# Fitting an antibody Fv to the surface of Cas2

The surface this antibody covers on the CRISPR-associated endoribonuclease Cas2 includes a helix rich in lysine and arginine, strands bearing hydrophobic side chains, and neighbouring loops. All structures and outcomes here are computed predictions, not measurements.

Target sequence: MRFNEYRIMWILVFFDLPTETALEKKAYARFRKELLKDGFTMFQFSIYIRHCPSRENMNVHVKRIKKMLPAKGHVGILKITDKQFGMMEIFYGKKKESGFVEPHQLELF

Starting Fv: VH: EVQLVQSGAEVKKPGSSVKVSCKASGGNFRNSIISWVRQAPGQGLEWMGAITLIINAANYAQKFQGRVTITADESTSTAYMELSSLRSEDTAVYYCARLNNSEGSLYYWGQGTLVTVSS VL: NFMLTQPHSVSESPGKTVTISCTRSSGSIRSSFVQWYQQRPGSAPTTVIYEDDERASGVPDRFSGSIDSSSNSASLTISGLKTEDEADYYCQSEVKSTNQLIFGGGTKLTVL

The predicted pose of the binder on its target:
Amino acid sequence: MRFNEYRIMWILVFFDLPTETALEKKAYARFRKELLKDGFTMFQFSIYIRHCPSRENMNVHVKRIKKMLPAKGHVGILKITDKQFGMMEIFYGKKKESGFVEPHQLELF
Amino acid sequence: EVQLVQSGAEVKKPGSSVKVSCKASGGNFRNSIISWVRQAPGQGLEWMGAITLIINAANYAQKFQGRVTITADESTSTAYMELSSLRSEDTAVYYCARLNNSEGSLYYWGQGTLVTVSS
Amino acid sequence: NFMLTQPHSVSESPGKTVTISCTRSSGSIRSSFVQWYQQRPGSAPTTVIYEDDERASGVPDRFSGSIDSSSNSASLTISGLKTEDEADYYCQSEVKSTNQLIFGGGTKLTVL
């Protein structure tokens, strides 16, 4: 407990990829499928997250993402500790969900 | 294989509430997005809302905002949809469906639950 | 949010080809993927096309999906019609900014 939340990591991948052509839509779909195969889960539209039991494990998965980046668009990769992930506040409309955030989640833009 | 089994048919009076369950087996429940879709007799499919299990948060179609609540219980791998202030036009078959993230489609469907609202 | 408009019904003879349209009311049809579902009476829907033009597992290659940007529509085309193709067909897309799903009104296909 006391140090696991600083050793356990999360990866957030967020992207803005073009979808104006059939080829671009296929690249979008392929990137999403590769993230899912690598153990990511959709957090929100175009935002995917992965739990990593260590920083070393996280680095492996970050390296894999970098090798599968699409040719076009923007991809952001955010790496945070489980402590930081647990600090996320979740709202439904204006109402905050208390006692409800398990697993820990990061509020993004 | 992913399977979704829903609770049985219900008959309700106007003004009451109904809560339909959807028990999932197979796959990873925590990594799923469960939608609720209804179909009135002889009518089309109508999306009501969905729950994203990893963040345990629901979003709703505007038409149902304020009347529908979608929840889940990870310990039993069960999603729930509750519709309040029932009216006769709420008579429908209610489906739960799980998004296949690889395909981006509602690929896995429950058998449907008939809710009849009559006075 | 946008609407997806489908013809109420279409009919065609066995062996022929039918196309079911799905027209988006606002915003580009290309901004989100379009799925197609088949529903037989008394049954839950099943996926036939996902991601605009990909066939779901087990779906015959006589089913195909396409997108026409100029008419802002998606189409489901079924060639070599068989009596077993008689069903209701729904297109579906999403509002990406809110992850809300939108279904078309549905099309009853009759094979005469």

Numbering is sequential along each chain. Binder residues are marked heavy or light, and all others belong to the target.

At the start, acidic residues in light CDR-L2 face K25, K26, R32 and K33 on the target helix. The heavy loops cover L36, T41, M42, F43 and I49, while light CDR-L3 meets F45. Each trial is compared with the parent sequence, meaning the best design so far.

## The heavy loops at the strands and helix

Trial 1 combines heavy N31K and heavy I55V, and the predicted outcome is a gain of affinity. Heavy N31 hydrogen-bonds to T41, whereas the lysine only grazes G39 and T41. The valine, though smaller than isoleucine, keeps F43 and adds I90 and F100, and heavy A57 also settles against I90. A better fit to this hydrophobic patch may outweigh the lost hydrogen bond, but neither replacement is tested alone. Both are carried forward.

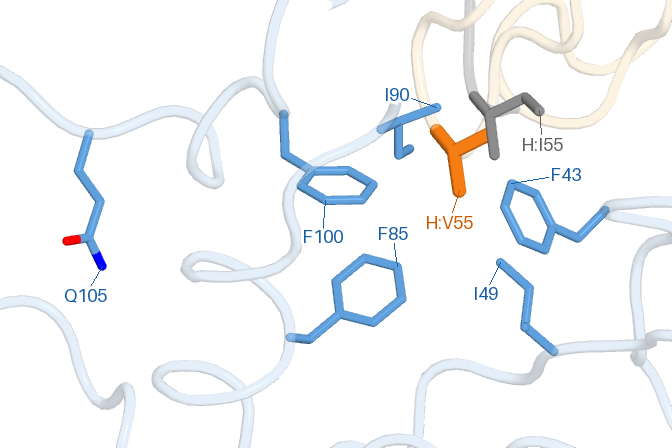
Heavy I55V near target F43, I90 and F100, with the old side chain gray, the new one orange and target residues blue. Each close-up shows one of several predicted models, with close polar atoms joined by dashes; a bond that most other predictions lack is treated as absent in the text.

Trial 2 makes heavy E103T, and one would expect this variant to bind more tightly than the parent sequence. Both side chains only brush R32, and heavy N101 loses its backbone hydrogen bond to that arginine, so the contacts do not explain the gain. The threonine is kept.

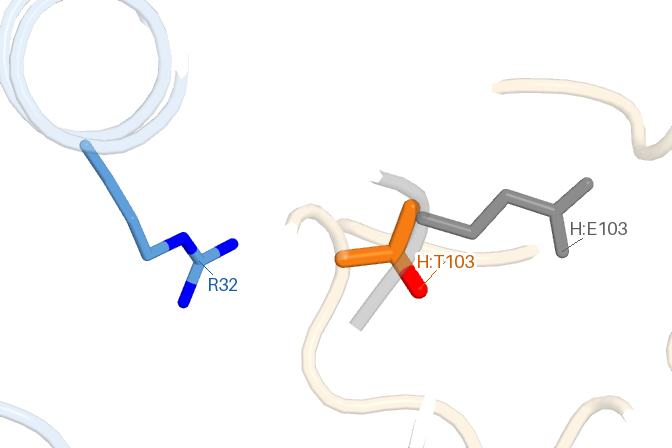
Heavy E103T beside target R32.

Given heavy N101D and heavy G104N in trial 3, the binder is expected to bind no differently. The aspartate keeps the contact with L36 and restores the backbone hydrogen bond to R32. The new asparagine merely skims R32, M42 and F45, and light F33 loses contact with A29. These small shifts may cancel out. Neither replacement is kept.

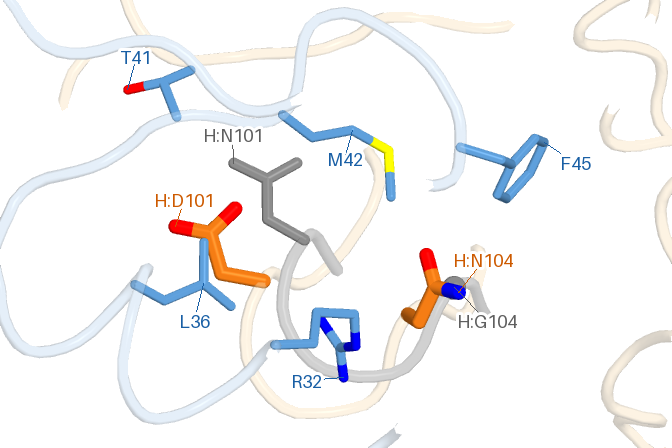
Heavy N101D and G104N with target R32, L36, M42 and F45.

## The basic helix and the hydrophobic face

As for light D52W in trial 4, the binder is predicted to end up binding worse. The aspartate's salt bridge with K25 gives way to a tryptophan resting on T19. Backbone hydrogen bonds from light R30 and light S32 to this region also disappear. Others form, including one from light E51 to K25, but apparently do not make up for the losses. The aspartate stays.

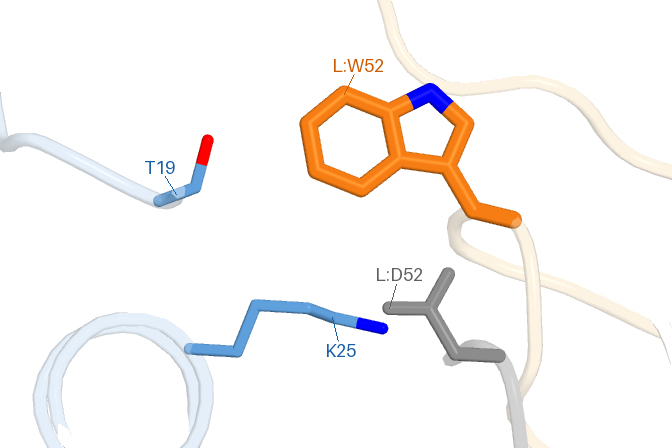
Light D52W with target T19 and K25.

For heavy I54M in trial 5, the prediction is a large loss of affinity. Isoleucine lies against W10, T41, I49 and F109, and methionine keeps all but F109. A rigid, branched side chain may fill this site better than a flexible one. New contacts from heavy Y60 and heavy Q65 to Y92 do not rescue the variant, which is dropped.

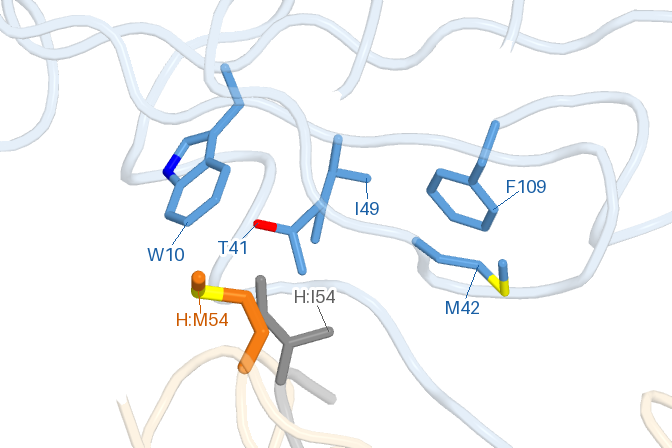
Heavy I54M among target W10, T41, I49 and F109.

Trial 6 makes light L101V, which one would expect to weaken binding. Leucine reaches the ring of F45, while valine, one carbon shorter, has no lasting contact with the target. Reach seems to matter here as well as hydrophobicity. The leucine stays.

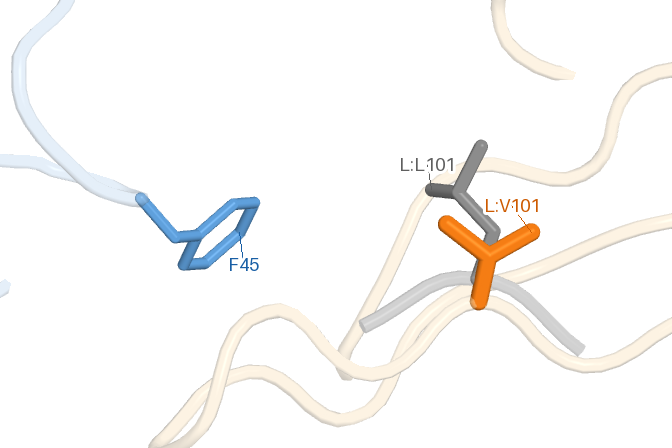
Light L101V beside target F45.

With light E51K in trial 7, the binder is predicted to bind worse. Glutamate forms salt bridges with R32 and K33, whereas lysine only grazes A29. The bridges from light D53 and light E54 to K26 vanish too, suggesting that a positive charge facing this basic helix unsettles the whole loop. The parent sequence stands.

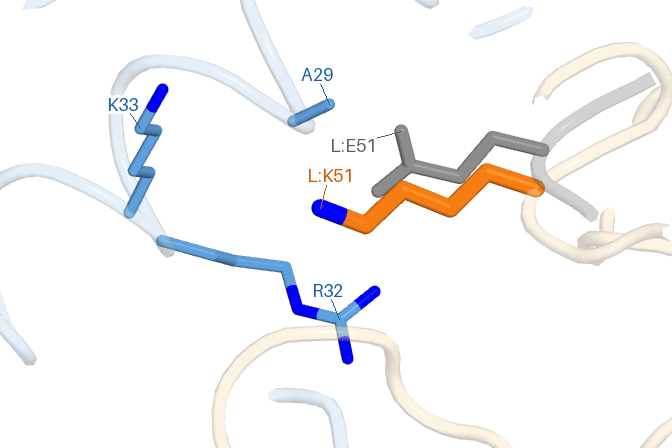
Light E51K with target A29, R32 and K33.

## Heavy CDR-H3 between helix and strand

Trial 8 introduces heavy T103W, and the binder is modelled as binding worse. Tryptophan, like threonine, makes only glancing contact with R32, so the contacts offer no clear cause. The threonine stays.

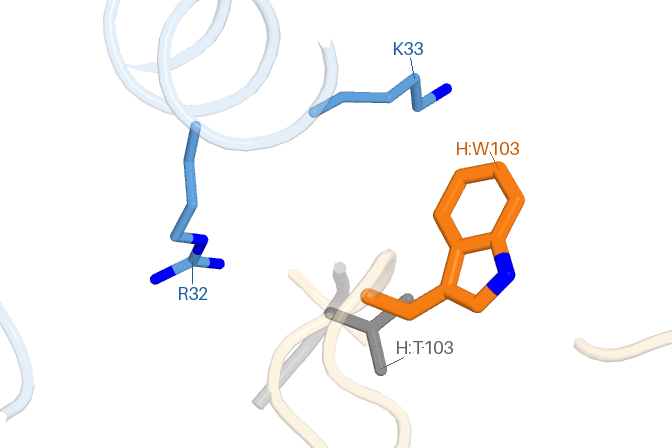
Heavy T103W near target R32 and K33.

For heavy N101Q in trial 9, the predicted outcome is higher affinity. Glutamine keeps the asparagine's contact with L36, and also lies against M42 and hydrogen-bonds to its backbone. Heavy S102 gains a backbone hydrogen bond to K33. The extra methylene probably carries the amide far enough to reach the strand's main chain. This replacement joins the parent sequence.

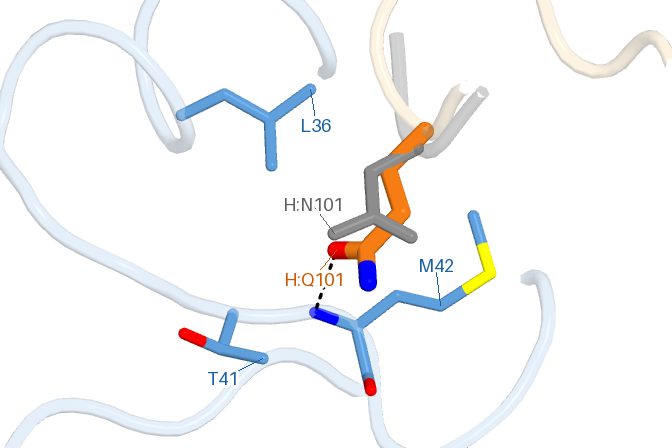
Heavy N101Q with target L36, T41 and M42.

Trial 10 pairs heavy Q101G with light N99Q, and one would expect weaker binding. Glycine gives up the hydrogen bond to M42 and most contact with L36 and M42, and heavy S102 loses its bond to K33. Light Q99 still covers Q44 and F45 and adds a hydrogen bond to the F45 backbone. Removing the heavy glutamine is the likelier cause, though the pair does not isolate it. Neither is kept.

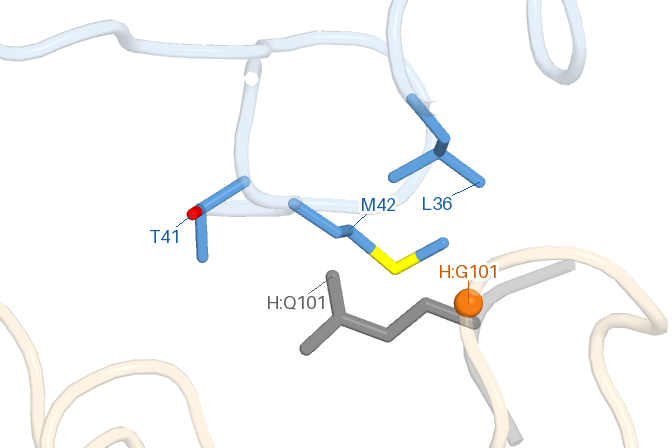
Heavy Q101G with target L36, T41 and M42.

If the binder is given heavy T103S, as in trial 11, it is expected to bind about the same. Serine skims R32 just as threonine does. Among other small shifts, the backbone hydrogen bond of heavy S102 moves from K33 to R32. Threonine's methyl group appears dispensable, but the parent sequence is unchanged.

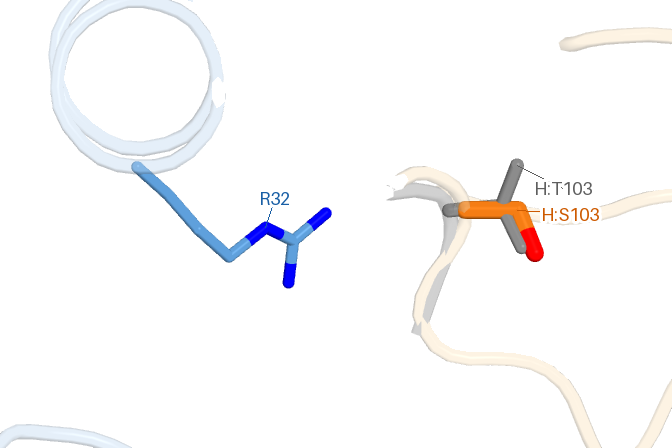
Heavy T103S beside target R32.

## The target's loops and the adjoining surface

As for heavy V55F with light Q100Y in trial 12, the binder is predicted to bind worse. Phenylalanine keeps F43 and I90 and reaches I49, F85 and M88, but loses F100. Next door, heavy N56 trades G99 and V101 for S98, so the ring may displace the loop. Neither light Q100 nor its replacement holds a steady target contact, though an indirect effect remains possible. Both replacements are dropped.

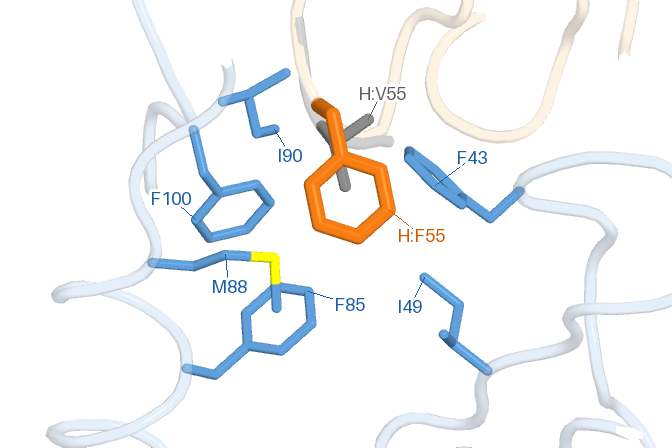
Heavy V55F among target F43, F85, M88, I90 and F100.

For heavy N56D in trial 13, the prediction is essentially no change in affinity. Asparagine hydrogen-bonds to the G99 backbone and leans on V101. Aspartate does neither, and heavy V55 loses F100, so these loop contacts may contribute little. The asparagine stays.

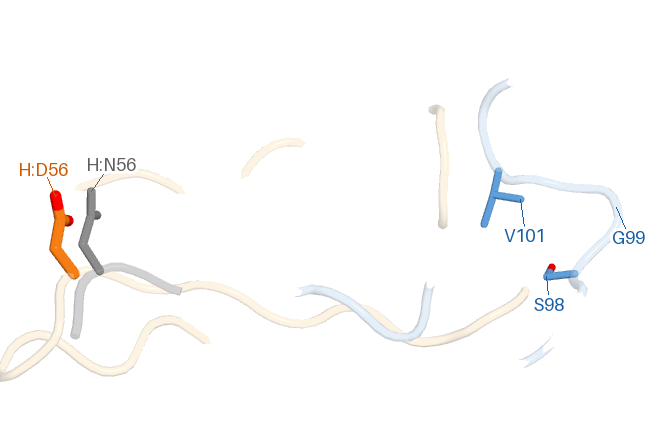
Heavy N56D near target S98, G99 and V101.

Trial 14 combines heavy Q101N and light E94K, and one would expect far weaker binding. The shorter amide keeps L36 but loses M42, as does heavy L99. Light K94 contacts F45 as the glutamate does, and light K96 gains a salt bridge with D16. Reversing trial 9 probably explains part of the drop, and its size suggests that the charge reversal costs something too. Neither is kept.

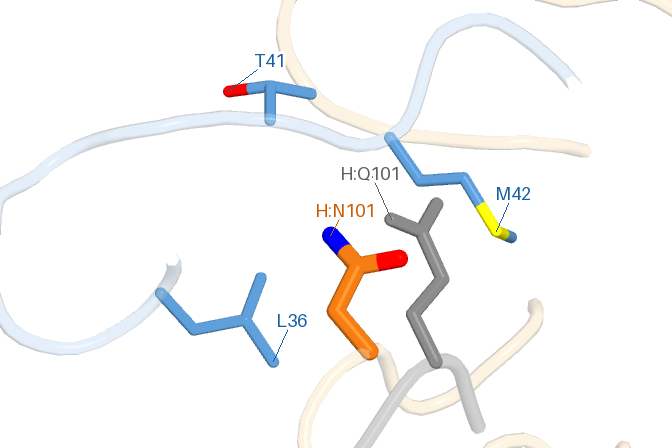
Heavy Q101N with target L36, T41 and M42.

Given heavy R30Y and heavy Q101Y in trial 15, the binder is predicted to bind far worse. Heavy R30 hydrogen-bonds to the V101 backbone and rests on P103, while its replacement only brushes W10. Heavy Y101 covers L36, T41 and M42 but lacks glutamine's hydrogen bond to the M42 backbone. Either loss could matter, and the parent sequence stands.

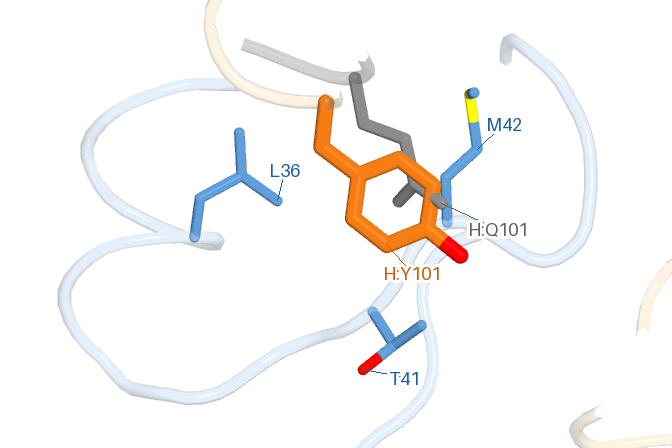
Heavy Q101Y with target L36, T41 and M42.

Trial 16 makes light D52Y, and the binder is predicted to end up binding worse. The salt bridge with K25 disappears and tyrosine finds no stable partner, although heavy K31 and heavy Q101 gain hydrogen bonds around T41. Together with the tryptophan variant, this suggests that the position needs its negative charge. The aspartate stays.

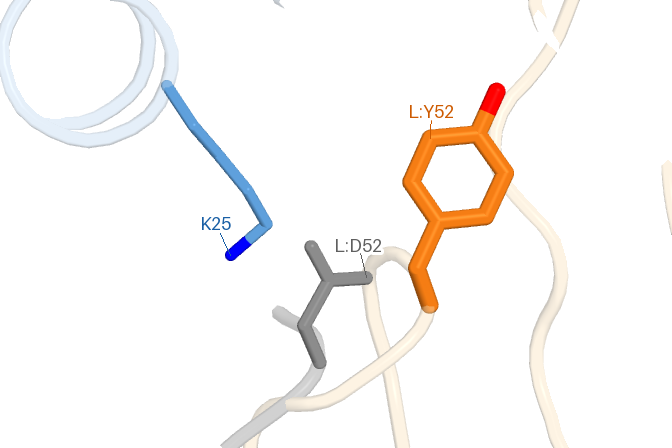
Light D52Y beside target K25.

## The interface as a whole

The best design is the trial 9 variant, carrying heavy N31K, I55V, N101Q and E103T with an unchanged light chain. It is predicted to bind far better than the start, and its interface is modelled with confidence.

Final Fv: VH: EVQLVQSGAEVKKPGSSVKVSCKASGGNFRKSIISWVRQAPGQGLEWMGAITLIVNAANYAQKFQGRVTITADESTSTAYMELSSLRSEDTAVYYCARLNQSTGSLYYWGQGTLVTVSS VL: NFMLTQPHSVSESPGKTVTISCTRSSGSIRSSFVQWYQQRPGSAPTTVIYEDDERASGVPDRFSGSIDSSSNSASLTISGLKTEDEADYYCQSEVKSTNQLIFGGGTKLTVL

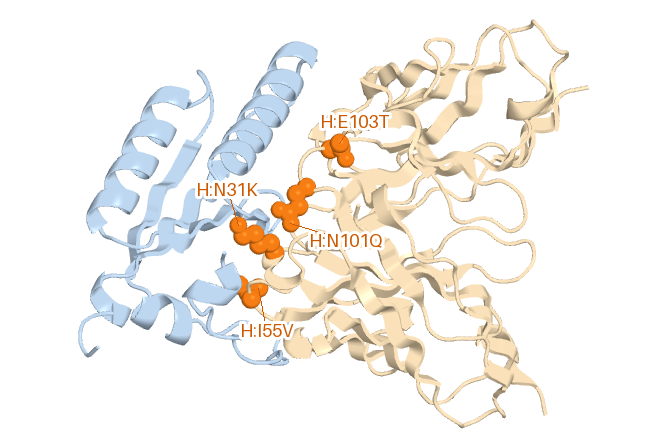
The final complex, with the target pale blue, the binder pale orange and side chains that differ from the start as orange spheres.

Against the basic helix, the predictions favor acidic side chains: light E51 for R32 and K33, and light D52 for K25, with light D53 and light E54 facing K26. On the hydrophobic face they favor aliphatic residues of matching size: heavy I54 at I49, light L101 at F45, and heavy V55 at F43 and I90, the last tested together with heavy K31.

In heavy CDR-H3, they favor glutamine at 101 to reach the M42 backbone, and a small threonine or serine at 103. They disfavor lysine at light 51, aromatics at light 52, methionine at heavy 54, a shorter side chain at light 101 and tryptophan at heavy 103. Paired replacements also caution, less directly, against lysine at light 94, glycine at heavy 101 and aromatic rings at heavy 30, 55 and 101.